# Reading a nanobody interface on ribosomal protein uL13

The starting design is a nanobody that sits across a strand of its target, large ribosomal subunit protein uL13 from candidate phyla bacteria, and reaches neighboring helices and loops.

Target sequence: MTKQKQKPRQTFKIDAKGRILGRLAVEIANILRGKNKVEYVPNLDVGDSVLIYNVKDIVFTGRKLLQKKYYRHSTYPGGLKIETLKDVFFKNPGKVLFKAVSGMIPDNKLKNHMLKRLIIFPGEYDGQ

Starting design: EVQLVESGGGLVQAGGSLRLSCVASGITVSDYAMAWYRQPPGNERDWVATIYDDLTSYADSVKGRFTVSRDNAKNTLYLQMNSLEPEDTATYYCWDQPHDIWGQGTLVTVSS

Structure prediction before any mutation:
Amino acid sequence: MTKQKQKPRQTFKIDAKGRILGRLAVEIANILRGKNKVEYVPNLDVGDSVLIYNVKDIVFTGRKLLQKKYYRHSTYPGGLKIETLKDVFFKNPGKVLFKAVSGMIPDNKLKNHMLKRLIIFPGEYDGQ
Amino acid sequence: EVQLVESGGGLVQAGGSLRLSCVASGITVSDYAMAWYRQPPGNERDWVATIYDDLTSYADSVKGRFTVSRDNAKNTLYLQMNSLEPEDTATYYCWDQPHDIWGQGTLVTVSS
Repeated sequence: MTKQKQKPRQTFKIDAKGRILGRLAVEIANILRGKNKVEYVPNLDVGDSVLIYNVKDIVFTGRKLLQKKYYRHSTYPGGLKIETLKDVFFKNPGKVLFKAVSGMIPDNKLKNHMLKRLIIFPGEYDGQ
Repeated sequence: EVQLVESGGGLVQAGGSLRLSCVASGITVSDYAMAWYRQPPGNERDWVATIYDDLTSYADSVKGRFTVSRDNAKNTLYLQMNSLEPEDTATYYCWDQPHDIWGQGTLVTVSS
């Protein structure tokens, strides 16, 4: 019987420039879930952190995906606001990536903990 | 419960400076990515700056003029805004990405 303390979490730093959204989101989700680890167990959160930057420069491979519609309630008269994925991505690329990754993580109590370890920089970052 | 409270907004002349504060409760700001967004009148919220640990990132429109920082002892996020332009007029919000929590906003008006 092997009893080990959980290893310290690592932070994977990923440049999103030129990366395809769907493939990138799968990679991120696997790291957050810890599926790449020998000690992976579905009911234990052994995943790592992901710092992803240049998210504004992610590439989309399908015209239909860029035309996907997003619906929001607005506070002004007229009510409903409709935006394409292209429009949402231009204004908040991090939200698009976050939603893509979130959709690839099973809905359970661990999901929120995993998503807290997803750090998104829309552009390049400065510092250490 | 997580709460974010922005302050420090006001009326300022073009070329002036303001420092915005975002006091957090229910979370420790040093543990998470924190961001500033702004919503110009009649427009959607736009990203301004993000800070995580000692790393920062800025929108091109504010790079060199705005500085995001934090004081971990006060659990407070700051946005120092210099060389303000009328285009910077907006309600400024702080945002806690993992909880998707926004503050109430603080209005900045830059007069020409």

Numbering runs sequentially along each chain, not by an antibody scheme, and residues belong to the binder unless marked as the target's. The CDR2 binding loop covers target Phe121 and Tyr125, while CDR1 and CDR3 meet target Ile119 and Lys116. In CDR3, Gln97 hydrogen-bonds to the backbone of target Leu118 and Ile120. Framework residues Tyr37, Glu44 and Trp47 reach target Asn92, Lys91 and Pro122, respectively.

All structures and binding changes here are computed, and none has been checked by measurement. Each step is compared with the running best, initially the starting design.

## Step 1: tyrosine 52 to alanine, leucine 55 to phenylalanine

Problem: Can CDR2 give up one ring and gain another?

Solution: Predicted affinity is much lower. Tyr52 originally rests on target Ile119 and Phe121, and Leu55 on target Phe121, Tyr125 and Gly127. The variant has no reliable pose, though alanine plausibly leaves a gap.

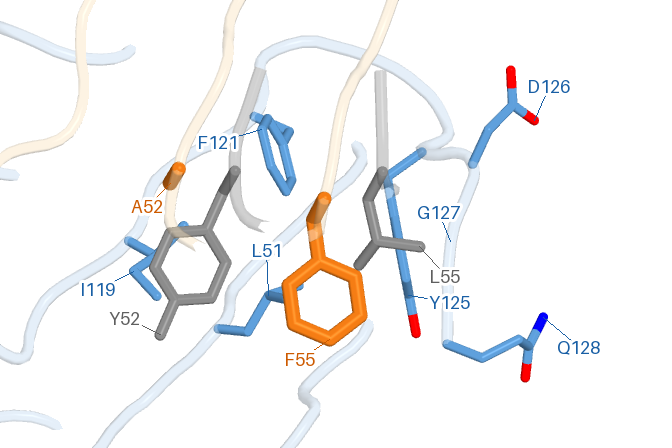
Tyrosine 52 to alanine and leucine 55 to phenylalanine near target Ile119 and Phe121, with old side chains gray, new ones orange and target residues blue. Throughout, dashed lines are the polar contacts of just the one model drawn; the discussion ignores those that don't recur across predictions.

## Step 2: alanine 33 to proline, serine 57 to asparagine

Problem: What follows from stiffening CDR1 and enlarging a polar CDR2 residue?

Solution: The pair is predicted to weaken binding. Ala33 contacts target Ile119, and Ser57 hydrogen-bonds to the backbone of target Glu124. Either fit could be disturbed, but the variant's placement is uncertain.

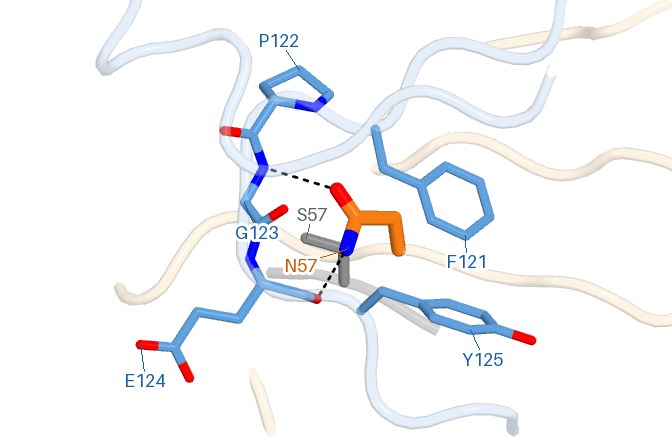
Serine 57 to asparagine, near target Phe121 and Glu124.

## Step 3: isoleucine 51 to methionine, leucine 55 to tryptophan

Problem: Does more nonpolar bulk help CDR2?

Solution: Predicted affinity is about unchanged, so the running best stays. Position 51 only grazes target Phe121 either way. Trp55 adds contacts with target Lys13 and Leu51, suggesting room for a ring, although wider contact brings no clear gain.

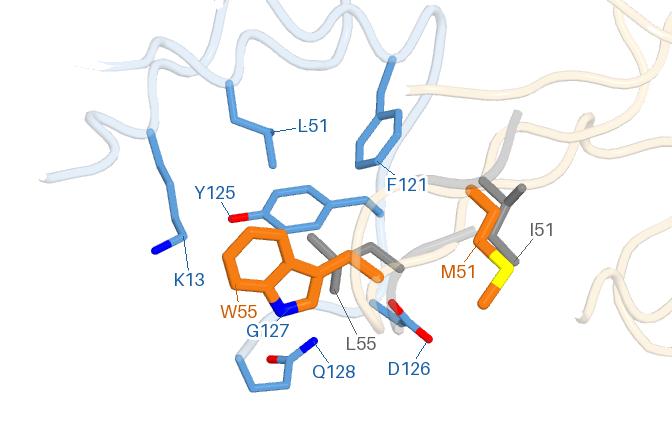
Isoleucine 51 to methionine and leucine 55 to tryptophan, near target Lys13 and Phe121.

## Step 4: aspartate 54 to asparagine, leucine 55 to asparagine

Problem: How do two neighboring amides fare?

Solution: The predicted effect is negative, and no dependable pose emerges. Asp54 hardly meets the target, whereas Leu55 covers two of its aromatic rings, a job a short polar side chain probably does poorly.

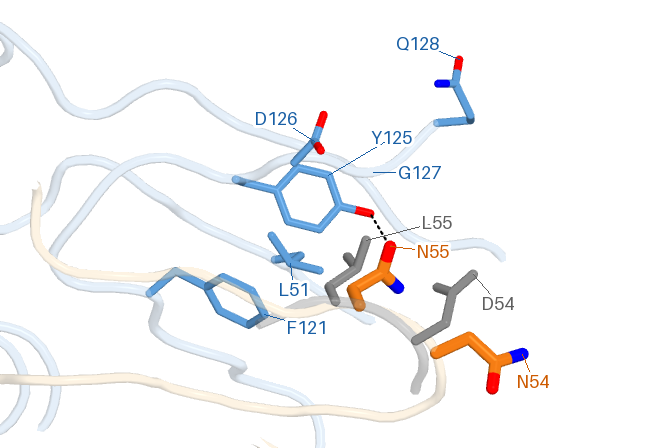
Aspartate 54 and leucine 55 to asparagine, near target Phe121 and Tyr125.

## Step 5: threonine 56 to lysine, glutamine 97 to isoleucine

Problem: What about a positive charge in CDR2 and a greasier CDR3?

Solution: This variant is predicted to bind worse. Thr56 shares a backbone hydrogen bond with target Asp126, and Gln97 bonds to the target strand. The new pose is unresolved, but isoleucine's side chain cannot form hydrogen bonds, which may matter.

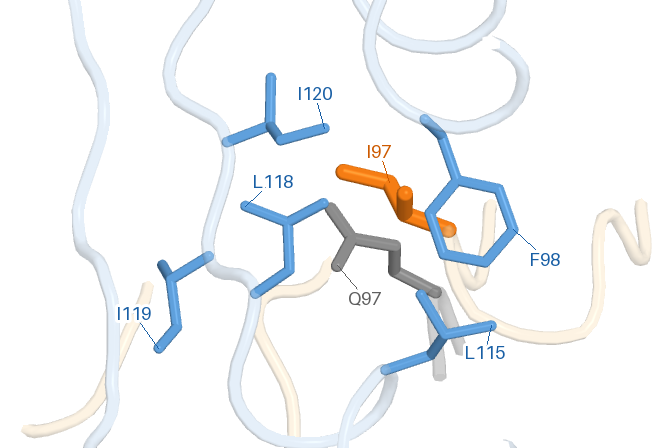
Glutamine 97 to isoleucine, near target Leu118 and Ile120.

## Step 6: leucine 55 to tyrosine, proline 98 to phenylalanine

Problem: What does an extra ring in both CDR2 and CDR3 do?

Solution: Predicted affinity is much higher, and this becomes the running best. Tyr55 keeps leucine's contacts, adds target Leu51 and Gln128, and hydrogen-bonds to target Lys13. Where proline meets only target Lys116, Phe98 also reaches target Phe98, Asn112 and Leu115. Both rings cover more surface, so either or both may contribute.

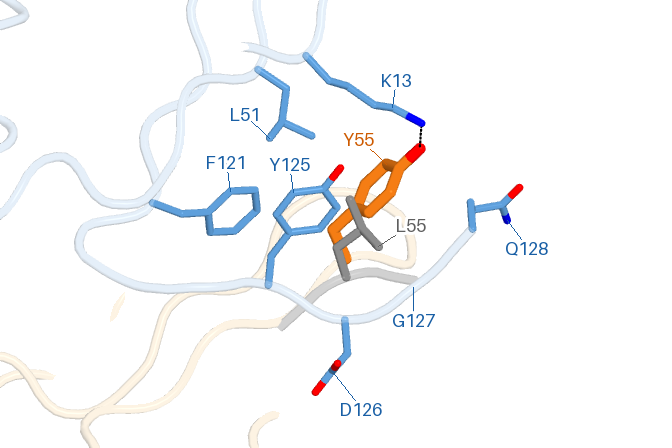
Leucine 55 to tyrosine, near target Lys13, Leu51 and Phe121.

## Step 7: tyrosine 52 to isoleucine, tyrosine 55 to glutamine

Problem: Can nonaromatic residues replace these CDR2 tyrosines?

Solution: The change is computed to be strongly unfavorable. Ile52 still touches target Ile119, but Gln55 exchanges tyrosine's broad packing for a hydrogen bond to target Tyr125, probably a poor trade. Gln97 also loses its bond to target Ile120.

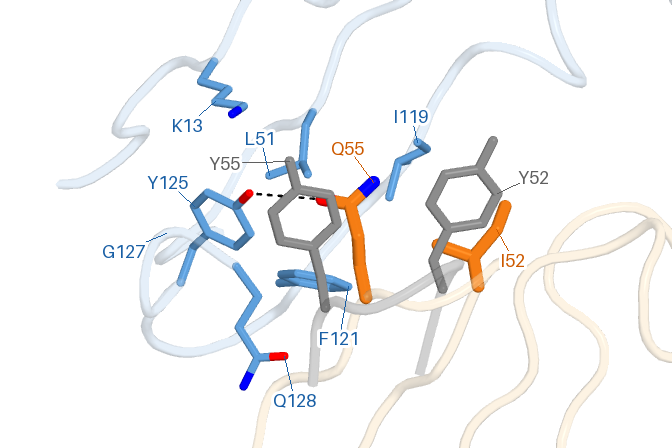
Tyrosine 52 to isoleucine and tyrosine 55 to glutamine, near target Ile119 and Tyr125.

## Step 8: tyrosine 52 to phenylalanine, glutamine 97 to aspartate

Problem: What happens when CDR2 loses a hydroxyl and CDR3 gains an acid?

Solution: The design is predicted to bind far worse and cannot be placed reliably. Phenylalanine retains the ring that meets target Ile119. Aspartate, however, is shorter than glutamine and lacks its hydrogen-bond donor, so it may fail to engage the target strand.

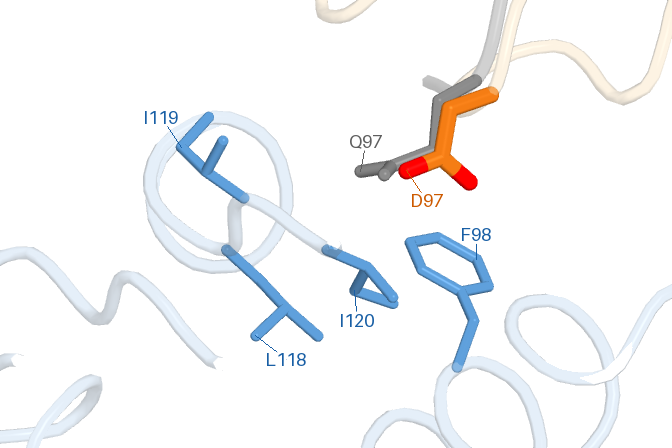
Glutamine 97 to aspartate, near target Leu118 and Ile120.

## Step 9: phenylalanine 98 to serine

Problem: Will a small polar residue serve in CDR3?

Solution: Predicted affinity is much lower. Serine merely brushes target Phe98, Leu115 and Lys116, which the ring covers, and Asp100 loses contact with target Lys95. This lone mutation isolates position 98 and suggests that filling its patch matters greatly.

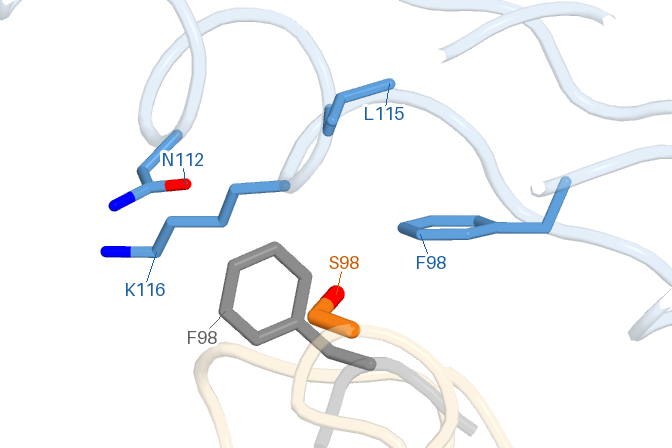
Phenylalanine 98 to serine, near target Phe98, Leu115 and Lys116.

## Step 10: tyrosine 52 to proline, tyrosine 55 to methionine

Problem: Do nonpolar replacements suit these two positions?

Solution: They are predicted to weaken binding sharply. Pro52 contacts target Ile119 and Phe121, but Met55 keeps only target Leu51 and Tyr125. Reduced coverage, the lost bond to target Lys13 or a proline-distorted loop could be responsible.

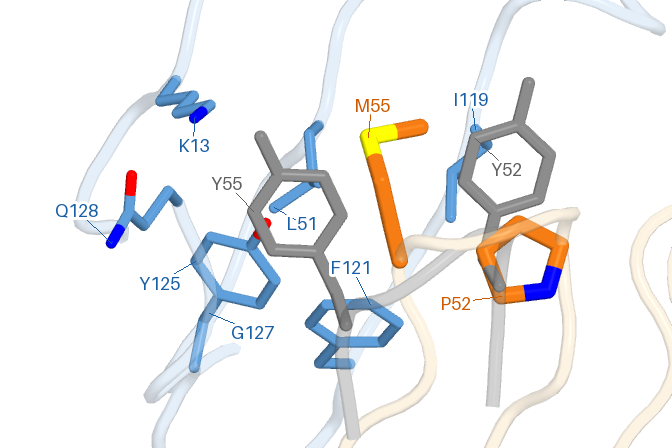
Tyrosine 52 to proline and tyrosine 55 to methionine, near target Ile119 and Tyr125.

## Step 11: alanine 33 to threonine, methionine 34 to isoleucine

Problem: How does CDR1 respond to two branched side chains?

Solution: The predicted effect is positive, and both mutations enter the running best. Thr33 only skims the target strand where alanine rests on it, and position 34 makes no lasting target contact. Tyr52 gains target Phe121 and Gln97 gains target Phe98, so the benefit may be indirect.

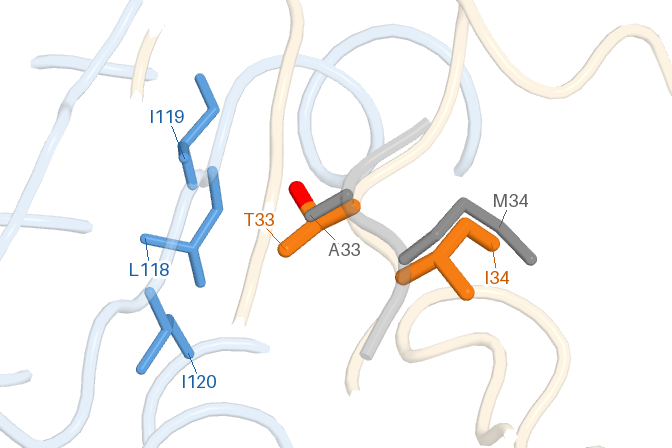
Alanine 33 to threonine and methionine 34 to isoleucine, near target Ile119.

## Step 12: tyrosine 55 to aspartate, serine 57 to arginine

Problem: Is a pair of opposite charges useful in CDR2?

Solution: The pair is computed to be highly unfavorable. Asp55 hydrogen-bonds to target Tyr125 but gives up the ring's packing. Arg57 keeps serine's packing partners without its bond to target Glu124. Both losses probably count.

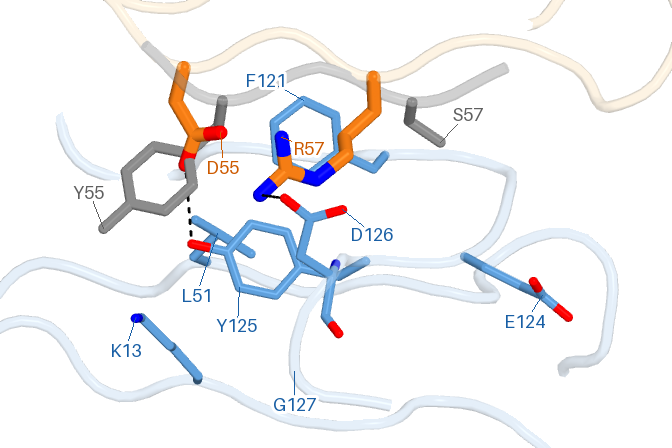
Tyrosine 55 to aspartate and serine 57 to arginine, near target Glu124 and Tyr125.

## Step 13: aspartate 54 to histidine

Problem: Does a small ring in place of this CDR2 acid matter?

Solution: The predicted effect is roughly neutral, and aspartate stays. Histidine turns a glancing contact into packing on target Gly127 and Gln128, with a hydrogen bond to the latter's backbone. The target's chain end may be too mobile to reward this.

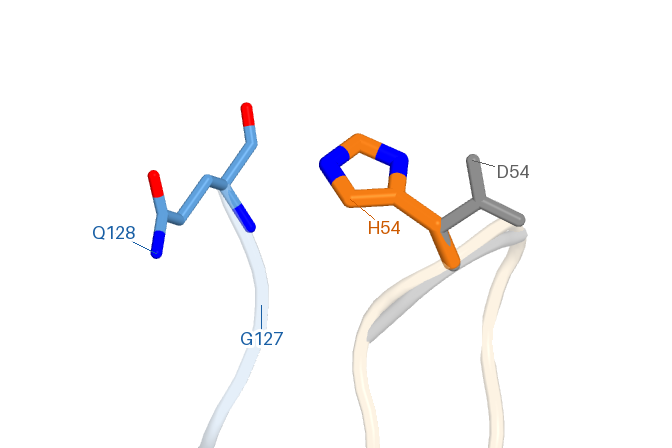
Aspartate 54 to histidine, near target Gly127 and Gln128.

## Step 14: threonine 56 to arginine, phenylalanine 98 to tryptophan

Problem: What comes of enlarging both residues?

Solution: Predicted affinity is far lower. Both positions keep their partners, but Tyr32 loses its packing on target Lys116, and Gln97 on target Phe98. Tryptophan may displace its neighbors, although arginine could also be responsible.

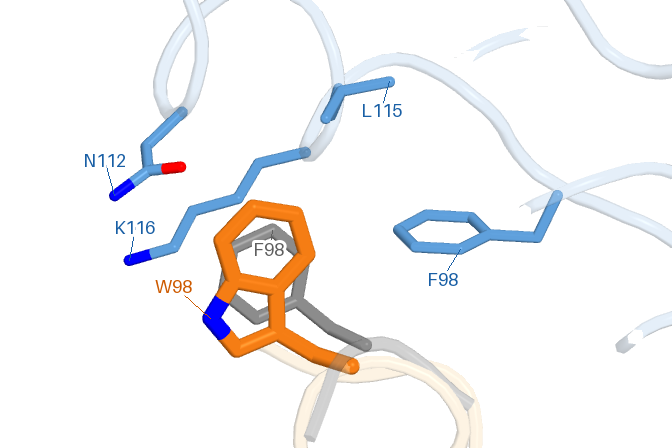
Phenylalanine 98 to tryptophan, near target Phe98 and Lys116.

## Step 15: threonine 50 to isoleucine, phenylalanine 98 to isoleucine

Problem: Can isoleucine stand in at both sites?

Solution: This variant is predicted to bind worse. Ile50 adds target Pro122 and Ile98 keeps the ring's partners, while Tyr52 loses target Phe121. A branched chain may fit less closely than a flat ring, but the contacts leave the cause open.

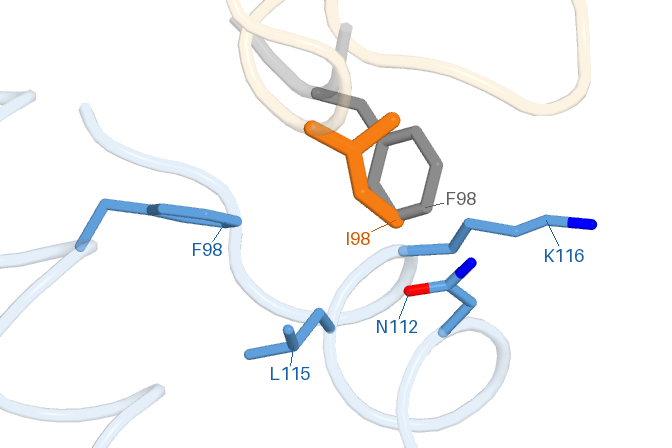
Phenylalanine 98 to isoleucine, near target Phe98 and Leu115.

## Step 16: threonine 56 to glutamate

Problem: What does one more negative charge do in CDR2?

Solution: It is predicted to strengthen binding and joins the running best. Yet Glu56 only grazes target Phe121 and Tyr125, the backbone bond to target Asp126 disappears, and Tyr55 loses its bond to target Lys13. The contacts do not explain this gain.

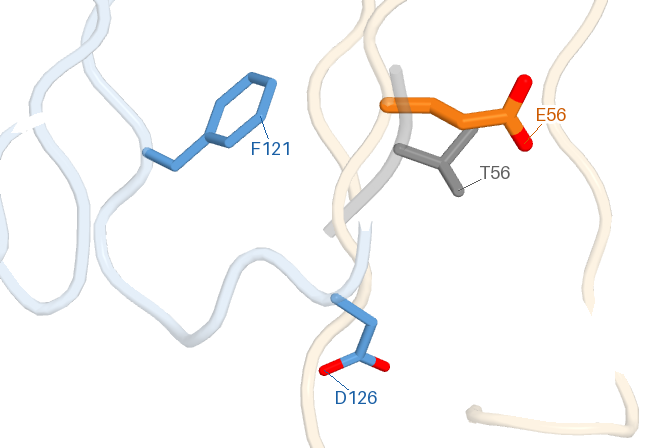
Threonine 56 to glutamate, near target Phe121 and Asp126.

## Step 17: tyrosine 32 to glutamine, serine 57 to aspartate

Problem: How do an amide in CDR1 and another acid in CDR2 fare?

Solution: The predicted effect is negative. Tyr32 lies against target Lys116 and hydrogen-bonds to it, whereas glutamine scarcely reaches it. Asp57 bonds to the backbone of target Asp126 instead of target Glu124, bringing like charges close. Lost packing and repulsion are both plausible causes.

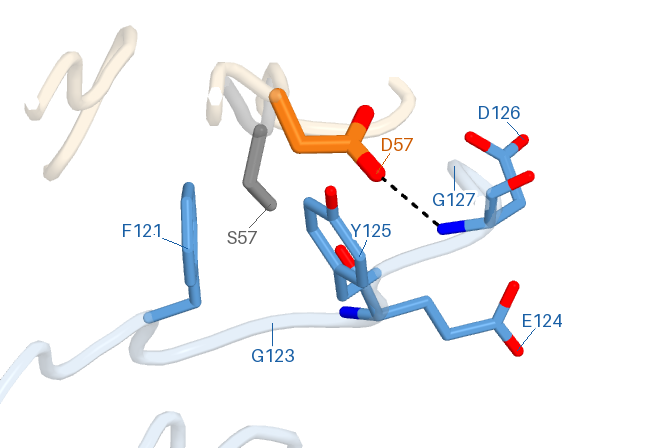
Serine 57 to aspartate, near target Glu124 and Asp126.

## Step 18: threonine 33 to glycine, tryptophan 95 to threonine

Problem: Can CDR1 and CDR3 manage with smaller residues?

Solution: Predicted affinity is much lower. Trp95 lies against target Asn92 and Lys95, but neither replacement holds a target contact. Tyr32 and Tyr37 also lose hydrogen bonds, suggesting that the missing bulk unsettles the wider interface.

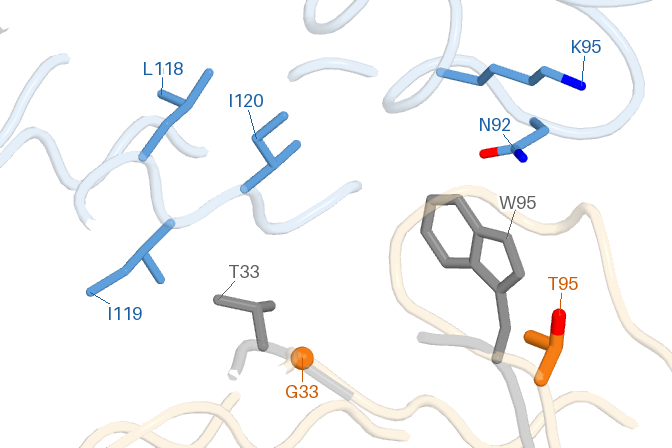
Threonine 33 to glycine and tryptophan 95 to threonine, near target Asn92, Lys95 and Ile119.

## Step 19: threonine 33 to glutamate, threonine 50 to valine

Problem: What if one threonine becomes charged and another nonpolar?

Solution: The pair is computed to be strongly unfavorable. Val50 retains target Phe121, while Glu33 presses against target Ile119 and Ile120 and bonds to the latter's backbone. Burying a charge beside nonpolar residues may cost more than that bond repays.

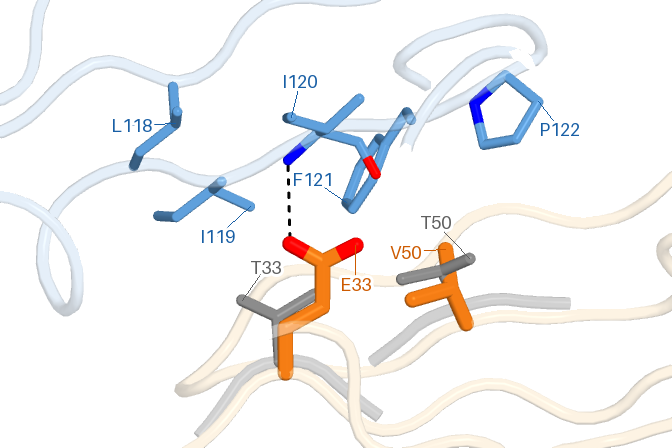
Threonine 33 to glutamate and threonine 50 to valine, near target Ile119 and Phe121.

## What this target wants

The overall best design comes from step 16 and carries Thr33, Ile34, Tyr55, Glu56 and Phe98. It is predicted to bind far better than the start, with a confidently modelled interface.

Final design: EVQLVESGGGLVQAGGSLRLSCVASGITVSDYTIAWYRQPPGNERDWVATIYDDYESYADSVKGRFTVSRDNAKNTLYLQMNSLEPEDTATYYCWDQFHDIWGQGTLVTVSS

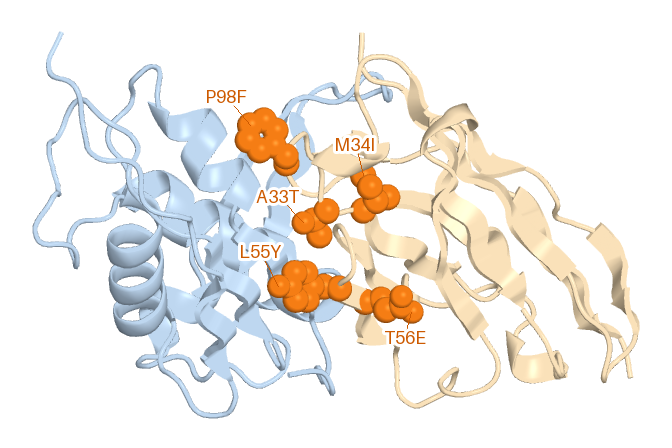
The final complex, with the target pale blue, the binder pale orange and side chains that differ from the start as orange spheres.

The predictions favor two aromatic anchors: Tyr55 over target Lys13, Leu51, Phe121 and Tyr125, and Phe98 against target Asn112, Leu115 and Lys116. Between them, Gln97 supplies an amide for the target strand's backbone, Tyr52 covers target Ile119, and small polar Thr50 and Ser57 meet target Phe121. Tyr32 and Trp95 rest on target lysines, while Glu44 and Asp100 form salt bridges with target Lys91 and Lys95.

The predictions also favor Glu56 and the Thr33–Ile34 pair, for less evident reasons. They disfavor serine at 98 and, on evidence from paired mutations, nonaromatic replacements for Tyr55, replacing Tyr52 or Gln97, shrinking Trp95, and charges at 33 or 57.